# Design review: a minibinder against DksA

The target is the RNA polymerase-binding protein DksA from Desulfobacterales.

Target sequence: MEEKDLEYFTQLLNTQLAELENRTKYTDIREMTQNNGLQDPLDIASSDMEKNMLLRIRERESRLISKIKQALELIAEGTYGTCEICGDDIPVKRLEARPVTTQCIECKTREELIERIRQNK

Starting binder sequence: PPRERRKERMKAALERIRRAVLRFFQRLIQRLKALGGEGARLVAIAKRIQRAILWTITFMEYAVDAMQ

In silico complex, binder last:
């Protein structure tokens, strides 16, 4: 992995991390869960759906933050851009499209196929 | 639940081993490339060994997931 490519991905990942951490820190879930003055059963059901959607978004953002931190650790260790499953180099184009990926396309495709087989029975 | 925490600890240990394997082979392959000649020819062998070790770790992770 070329040094200029590592600098590019480090800057990209730090920018994404800062954006996500700011959103998480400044969006207080308590503000979203406060009761409004409306006690109509339909309004209550709509509020519960919104809370559930927000929690799912928070969980996805938390996982993405963890993946970004992992990718930055890999850069510091010198292993960023190496597939964790087979050890092959991950093409820069794949990293540009998915900077947090730790697997080459072949290994990722195999993992997704195995997952579908397990669910399909 | 204690079973799930034990599985998570075992998978964390495997992940640390995977990281160590990746670091070791990254350094080894760079040294072999820097030597040129015979060293560069050994890179392909080192990559095959790395692949085998990494696949073994992945198999062990699947086995941990299957534990009761």
């Amino acid at each position: 992995m070329e040094e200029k490519d590592l600098e590019y991905f480090t800057q990209l990942l730090n920018t994404q991390l800062a954006e996500l951490e700011n959103r998480t820190k400044y969006t207080d879930i308590r503000e979203m869960t406060q009761n409004n003055g409306l006690q109509d059963p339909l309004d209550i059901a709509s509020s519960d759906m919104e809370k559930n959607m927000l929690l799912r978004i928070r969980e996805r953002e938390s996982r993405l933050i963890s993946k970004i931190k992992q990718a930055l650790e890999l850069i510091a260790e010198g292993t960023y851009g190496t597939c964790e499953i087979c050890g092959d180099d991950i093409p820069v184009k794949r990293l540009e499209a998915r900077p947090v990926t730790t697997q080459c396309i072949e290994c990722k495709t195999r993992e997704e196929l195995i997952e579908r087989i397990r669910q399909n029975k | 639940p204690p079973r799930e925490r034990r599985k998570e600890r075992m998978k964390a240990a495997l992940e640390r081993i995977r990281r160590a394997v990746l670091r070791f082979f990254q350094r080894l392959i760079q040294r072999l490339k820097a030597l040129g000649g015979e060293g560069a020819r050994l890179v392909a062998i080192a990559k095959r060994i790395q692949r085998a070790i990494l696949w073994t770790i992945t198999f062990m992770e699947y086995a941990v997931d299957a534990m009761q």

All structures here are computer models, and every effect on binding is predicted from them rather than measured.

## The target's acidic helix and neighbouring loop

Trial 1 makes the mutation R19->N in helix 1 of the starting binder, where the arginine forms salt bridges with target E73 and E77. The predicted interaction suffers badly, so the starting design remains the current lead. The variant has no reliably modelled binding position. Asparagine is short and neutral, and probably cannot replace either bridge.

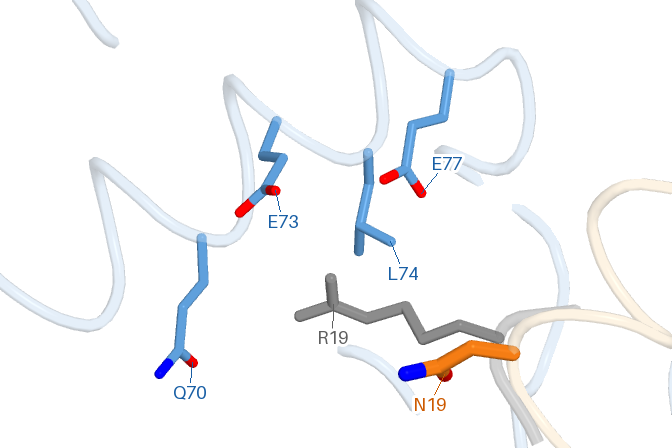
R19->N, with the old side chain in gray, the new one in orange and target Q70, E73, L74 and E77 in blue. These views use one predicted model apiece and draw its polar contacts as dashes; only those that persist from model to model count as bonds in the text.

Trial 2 tries L54->K in binder helix 2, where the leucine rests against I85 and C86 of a target loop. We'd expect binding to be much weaker than the current lead's. No convincing complex emerges, plausibly because a charged amine is costly to bury against these nonpolar residues.

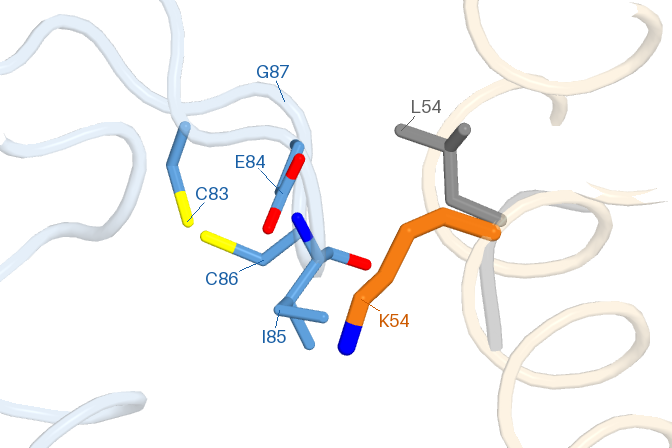
L54->K, overlaid on the earlier design's pose, beside target residues C83 to G87.

Trial 3, R19->K, offers a different positive side chain to target E73 and E77, the arginine's salt-bridge partners. The predicted outcome is a loss of affinity. The binder's placement becomes uncertain. The loss is smaller than with asparagine, suggesting that charge helps but that arginine's reach and broad hydrogen-bonding tip matter too.

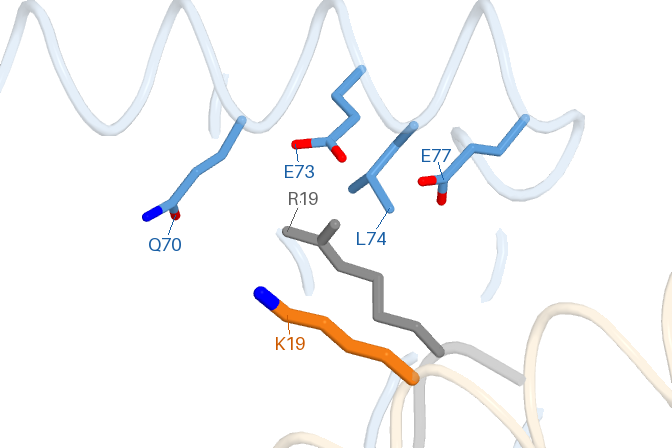
R19->K near target Q70, E73, L74 and E77.

Trial 4 introduces L22->P in binder helix 1, replacing a leucine that lies against target T79 and E84. In silico, affinity falls far below the current lead's. The model gives no dependable contacts. Proline lacks the backbone NH that a helix needs, so it may distort helix 1 as well as removing leucine's packing.

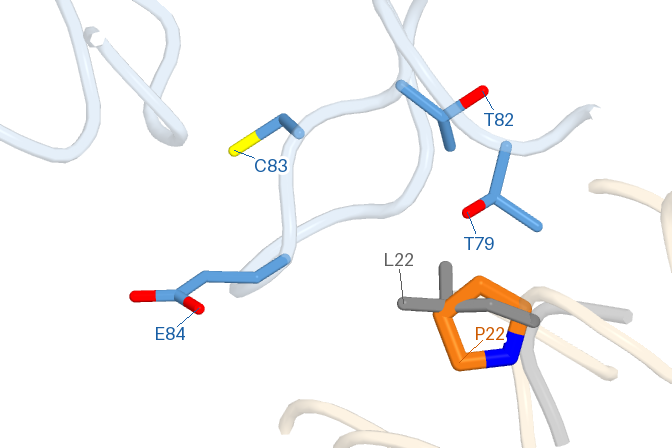
L22->P beside target T79, T82, C83 and E84.

Trial 5 combines E15->F, R19->Q, L22->M and Q50->D. In the current lead, E15 sits near the like-charged target E84, R19 bridges to E73 and E77, L22 meets T79 and E84, and Q50 grazes T82 and G87. The modelled interaction suffers greatly, and no clear binding arrangement is found. Losing R19 is a plausible cause given the earlier trials, but the mutations' effects cannot be separated.

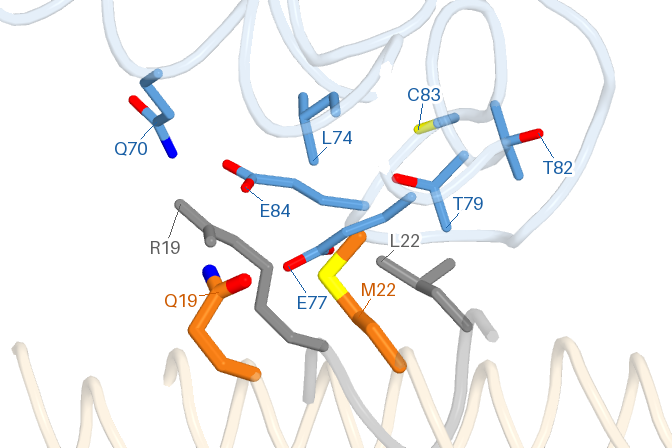
L22->M and R19->Q among target Q70, L74, E77, T79 and E84.

Trial 6 makes Q26->E in binder helix 1, where the glutamine only brushes target G78, T79 and T82. The variant is expected to bind more weakly than the current lead, and its position on the target is unresolved. Glutamate is nearly the same shape as glutamine, so the likely problem is added negative charge near an already acidic surface.

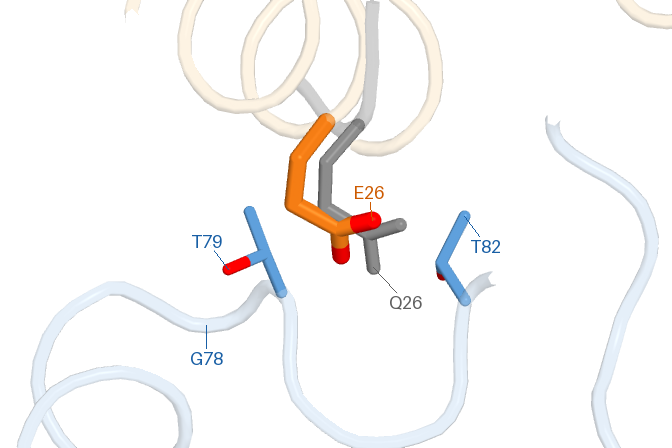
Q26->E next to target G78, T79 and T82.

## Around target E84, D88 and E77

Trial 7, R18->L, replaces a helix 1 arginine that lies along target E84 and hydrogen-bonds to its backbone. The prediction is a large loss of affinity, with no trustworthy model of the complex. Leucine's side chain offers neither a hydrogen bond nor a positive charge, and both probably count here.

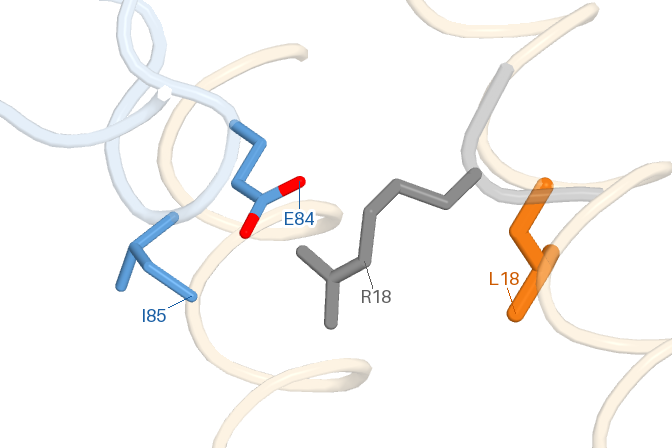
R18->L, overlaid on the earlier design's pose, with target E84 and I85.

Trial 8 tests R51->H in binder helix 2, where the arginine presses against target C86 and forms a salt bridge with D88. Computed affinity declines relative to the current lead. The new contacts cannot be assigned, but histidine, shorter and mostly uncharged, is likely a poor partner for D88.

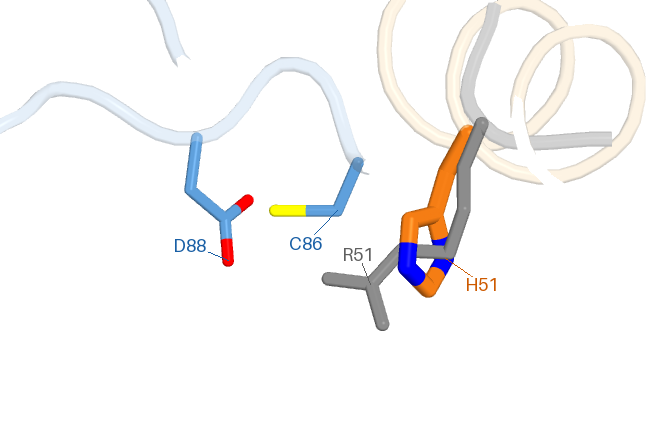
R51->H beside target C86 and D88.

Trial 9 brings together R19->H, R23->E, R51->W and Y62->I. Binder R19 pairs with target E73 and E77, R23 with E77, and R51 with D88, while Y62 just reaches I114. The predicted interaction suffers severely, and the binder finds no well-defined seat. Removing these arginines while adding an acid probably spoils the charge match, though no single mutation can be blamed.

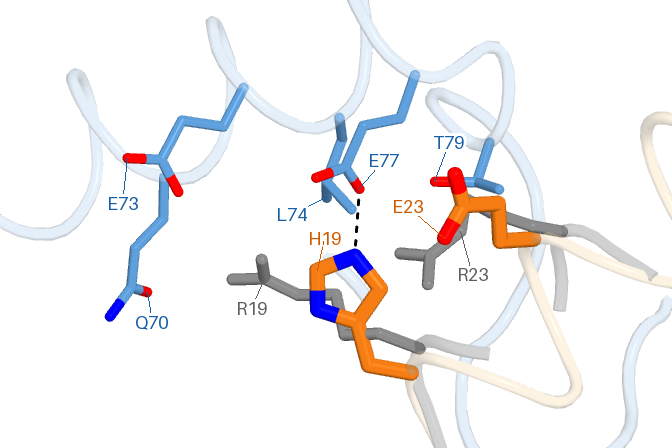
R19->H and R23->E with target Q70, E73, L74, E77 and T79.

Trial 10 makes R18->H, changing the arginine that contacts target E84 and bonds to its backbone. We'd expect weaker binding than the current lead's. The bound geometry is uncertain. Histidine costs less than leucine did, perhaps because it remains polar and can donate a hydrogen bond, although it lacks arginine's length.

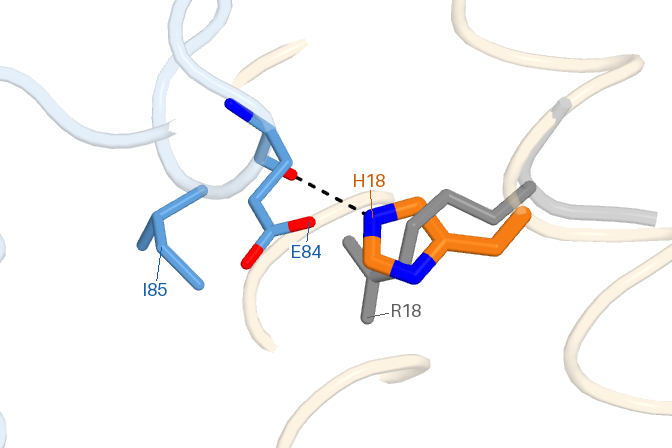
R18->H near target E84 and I85.

## Packing on target I85, C86 and E77

Trial 11 tries L54->M at the binder leucine that sits on target I85 and C86. The predicted outcome is lower affinity, without a reliable placement. Methionine is less damaging than lysine, which fits a preference for nonpolar side chains, but its flexible, unbranched shape may fill the site less well than leucine's.

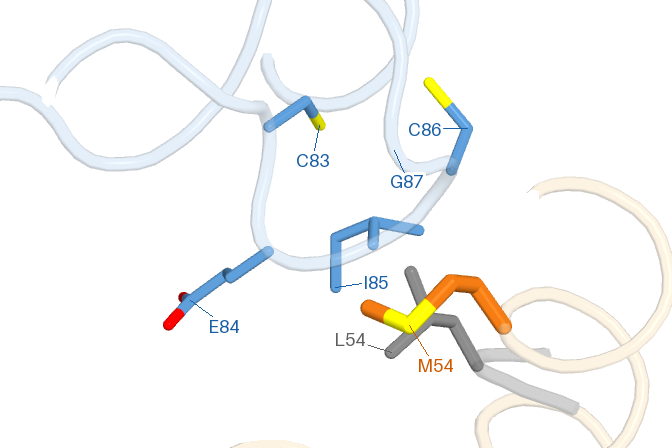
L54->M beside target residues C83 to G87.

Trial 12 introduces R23->I in binder helix 1. The arginine lies against target E77 and T79 and forms a salt bridge with E77. In silico, affinity improves, and this variant becomes the current lead. I23 still packs against E77 but gives up the bridge and the T79 contact, so the contacts alone do not explain the gain. Possibly a less flexible side chain is cheaper to hold in place, while binder R19 already answers the charge on E77.

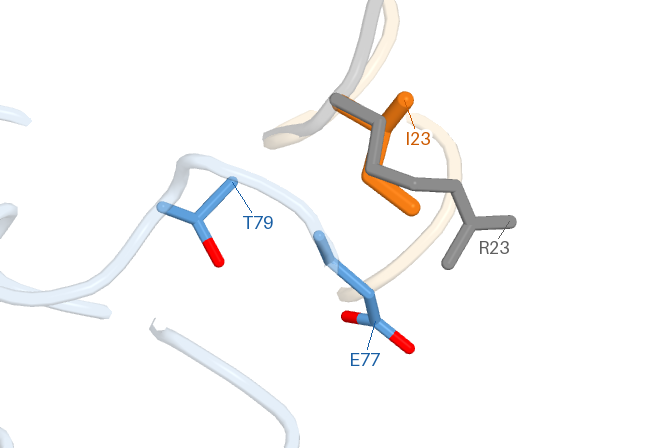
R23->I with target E77 and T79.

Trial 13 makes W55->Y in binder helix 2, where the tryptophan leans on target I85 and R110. The modelled interaction benefits, and Y55 joins I23 in the current lead. Tyrosine keeps the I85 contact and trades R110 for C86. Its smaller ring may settle more closely onto the patch that binder L54 also covers.

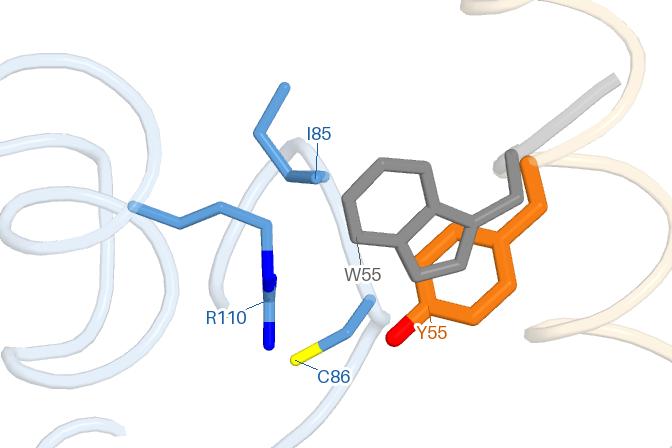
W55->Y near target I85, C86 and R110.

Trial 14 combines R18->Q, Q26->D, L54->K and Y62->V. Binder R18 bonds to the target's E84 backbone and L54 covers I85 and C86. More lightly, Q26 touches target G78, T79 and T82, and Y62 touches I114 and R118. Expected binding is far weaker than the current lead's, and no credible complex is modelled. L54->K was very damaging alone and probably contributes, as may the loss of R18 and the new acid at position 26.

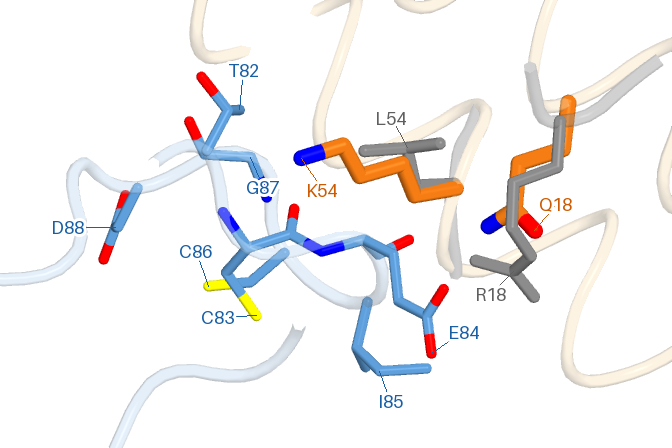
L54->K and R18->Q, overlaid on the earlier design's pose, with target residues T82 to D88.

## The target loop and the helix bearing I114 and R118

Trial 15 alters binder helix 2 with R51->I, L54->Y, Y55->F and Y62->L. In the current lead, R51 pairs with target D88, L54 and Y55 share I85 and C86, and Y62 skims I114 and R118. The prediction is a steep loss of affinity, with the binding mode left unclear. Isoleucine cannot keep the salt bridge and tyrosine may be too bulky at position 54, but neither effect is isolated.

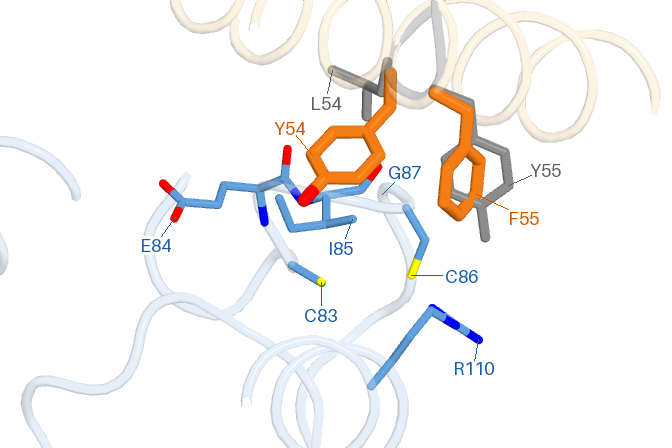
L54->Y and Y55->F, overlaid on the earlier design's pose, with target C83 to G87 and R110.

Trial 16 alters the same helix with Q50->R, R51->K, Y62->R and A66->D. Binder Q50 grazes target G87, R51 bridges to D88, Y62 brushes I114 and R118, and A66 has no steady contact. Computed affinity improves, and all four mutations enter the current lead.

R50 now lies against target G87 and hydrogen-bonds to its backbone, while K51 keeps the D88 bridge and meets C86. R62 and D66 make only glancing contact with target I114 and R118, respectively. The new backbone bond is an appealing explanation, since glycine leaves its backbone accessible, but the gain belongs to the set as a whole.

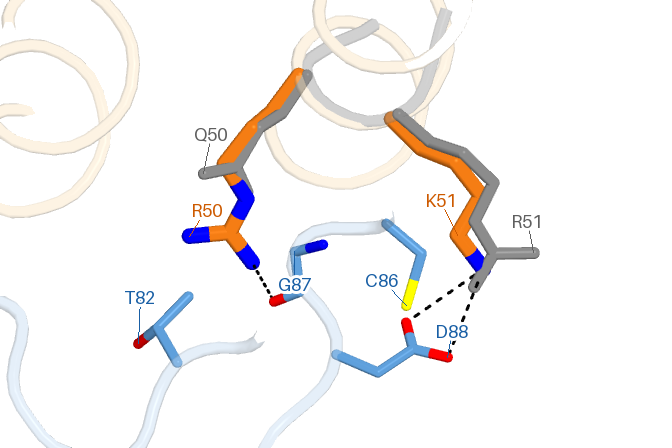
R51->K and Q50->R with target T82, C86, G87 and D88.

Trial 17 makes R62->P, at a binder residue that only just reaches target I114. The predicted interaction suffers greatly. P62 makes a similarly faint contact with target R118, a shift too small to explain the result. More likely, proline disrupts helix 2, which carries the contacting residues at positions 50 to 55.

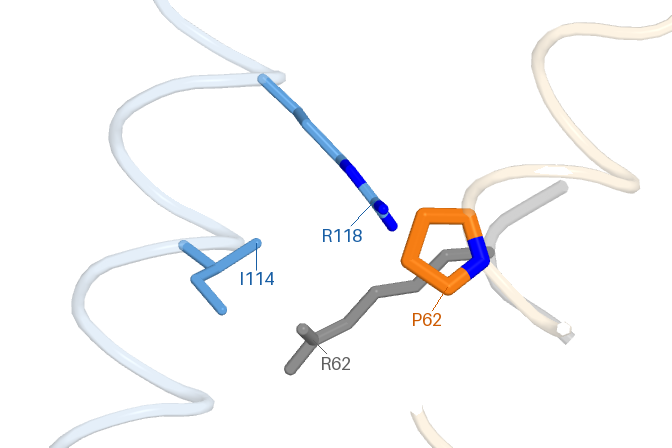
R62->P near target I114 and R118.

Trial 18 combines L22->A, L54->K, Y55->S and R62->N. Binder L22 rests on target E84, L54 and Y55 cover I85 and C86, and R62 grazes I114. We'd expect much weaker binding than the current lead's. The variant cannot be placed with confidence. Alanine and serine probably remove packing surface while lysine puts a charge on the nonpolar patch, though each one's share is unknown.

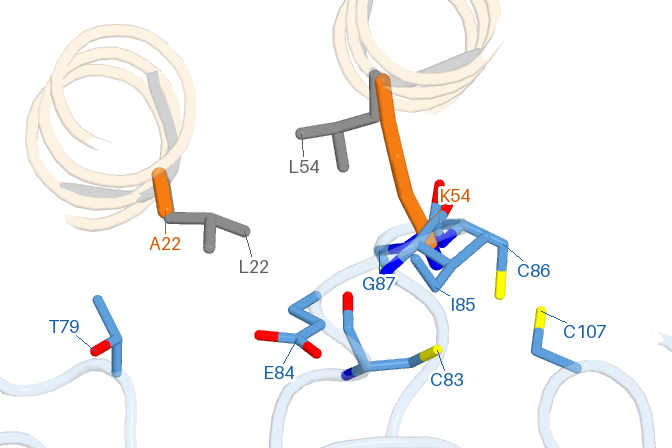
L54->K and L22->A, overlaid on the earlier design's pose, with target T79, C83 to G87 and C107.

Trial 19 tests R18->K, at the arginine that lies along target E84 and bonds to its backbone. The predicted outcome is a loss of affinity, so the current lead stands. K18 still packs against E84, but the hydrogen bond is gone. Because the charge is retained, this suggests that arginine's hydrogen-bonding geometry matters, in keeping with the losses for leucine and histidine.

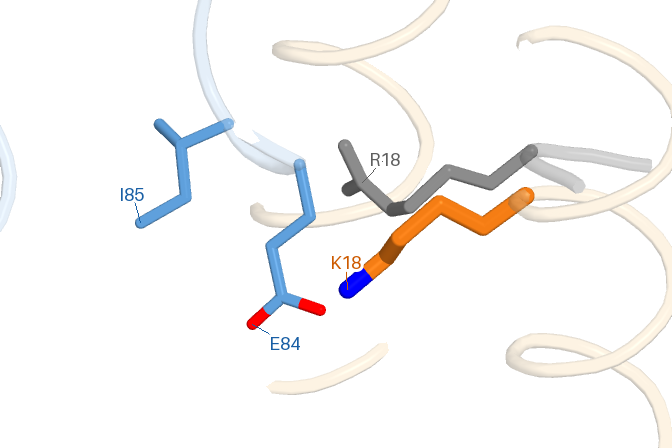
R18->K beside target E84 and I85.

## The interface as a whole

The best design is the one from trial 16, predicted to bind far better than the start. It carries R23->I, Q50->R, R51->K, W55->Y, Y62->R and A66->D, and its interface is modelled with confidence.

Final binder sequence: PPRERRKERMKAALERIRRAVLIFFQRLIQRLKALGGEGARLVAIAKRIRKAILYTITFMERAVDDMQ

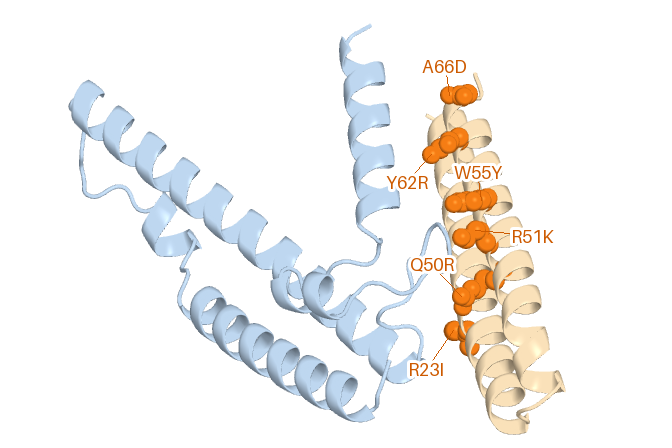
The final complex, with the target in pale blue, the binder in pale orange and the side chains that differ from the start as orange spheres.

The predictions favor a binder that meets the target's acidic residues with positive charge, hydrogen-bonds to its loop backbone and covers I85 and C86 with uncharged side chains.

On binder helix 1, they favor arginine at position 18 for the target's E84 backbone and at position 19 for a salt bridge with E77; lysine falls short at both. L22 packs against target E84, although proline is the only replacement tested there alone. Isoleucine is preferred to arginine at position 23. Neutral glutamine suits position 26, where it bonds to the target's G78 backbone in the final model. Binder E15 remains close to the like-charged E84, and the effect of changing it alone is unknown.

On helix 2, the models prefer leucine at position 54 and tyrosine at position 55 over target I85 and C86. Position 51 appears to need a long, positive side chain for D88. Arginine at position 50 reaches the target's G87 backbone, though its support comes only from a combined trial.

The predictions argue against replacing binder R18 or R19, placing an acid at position 26 or a charge at position 54, and introducing proline into either helix, even where the residue hardly meets the target.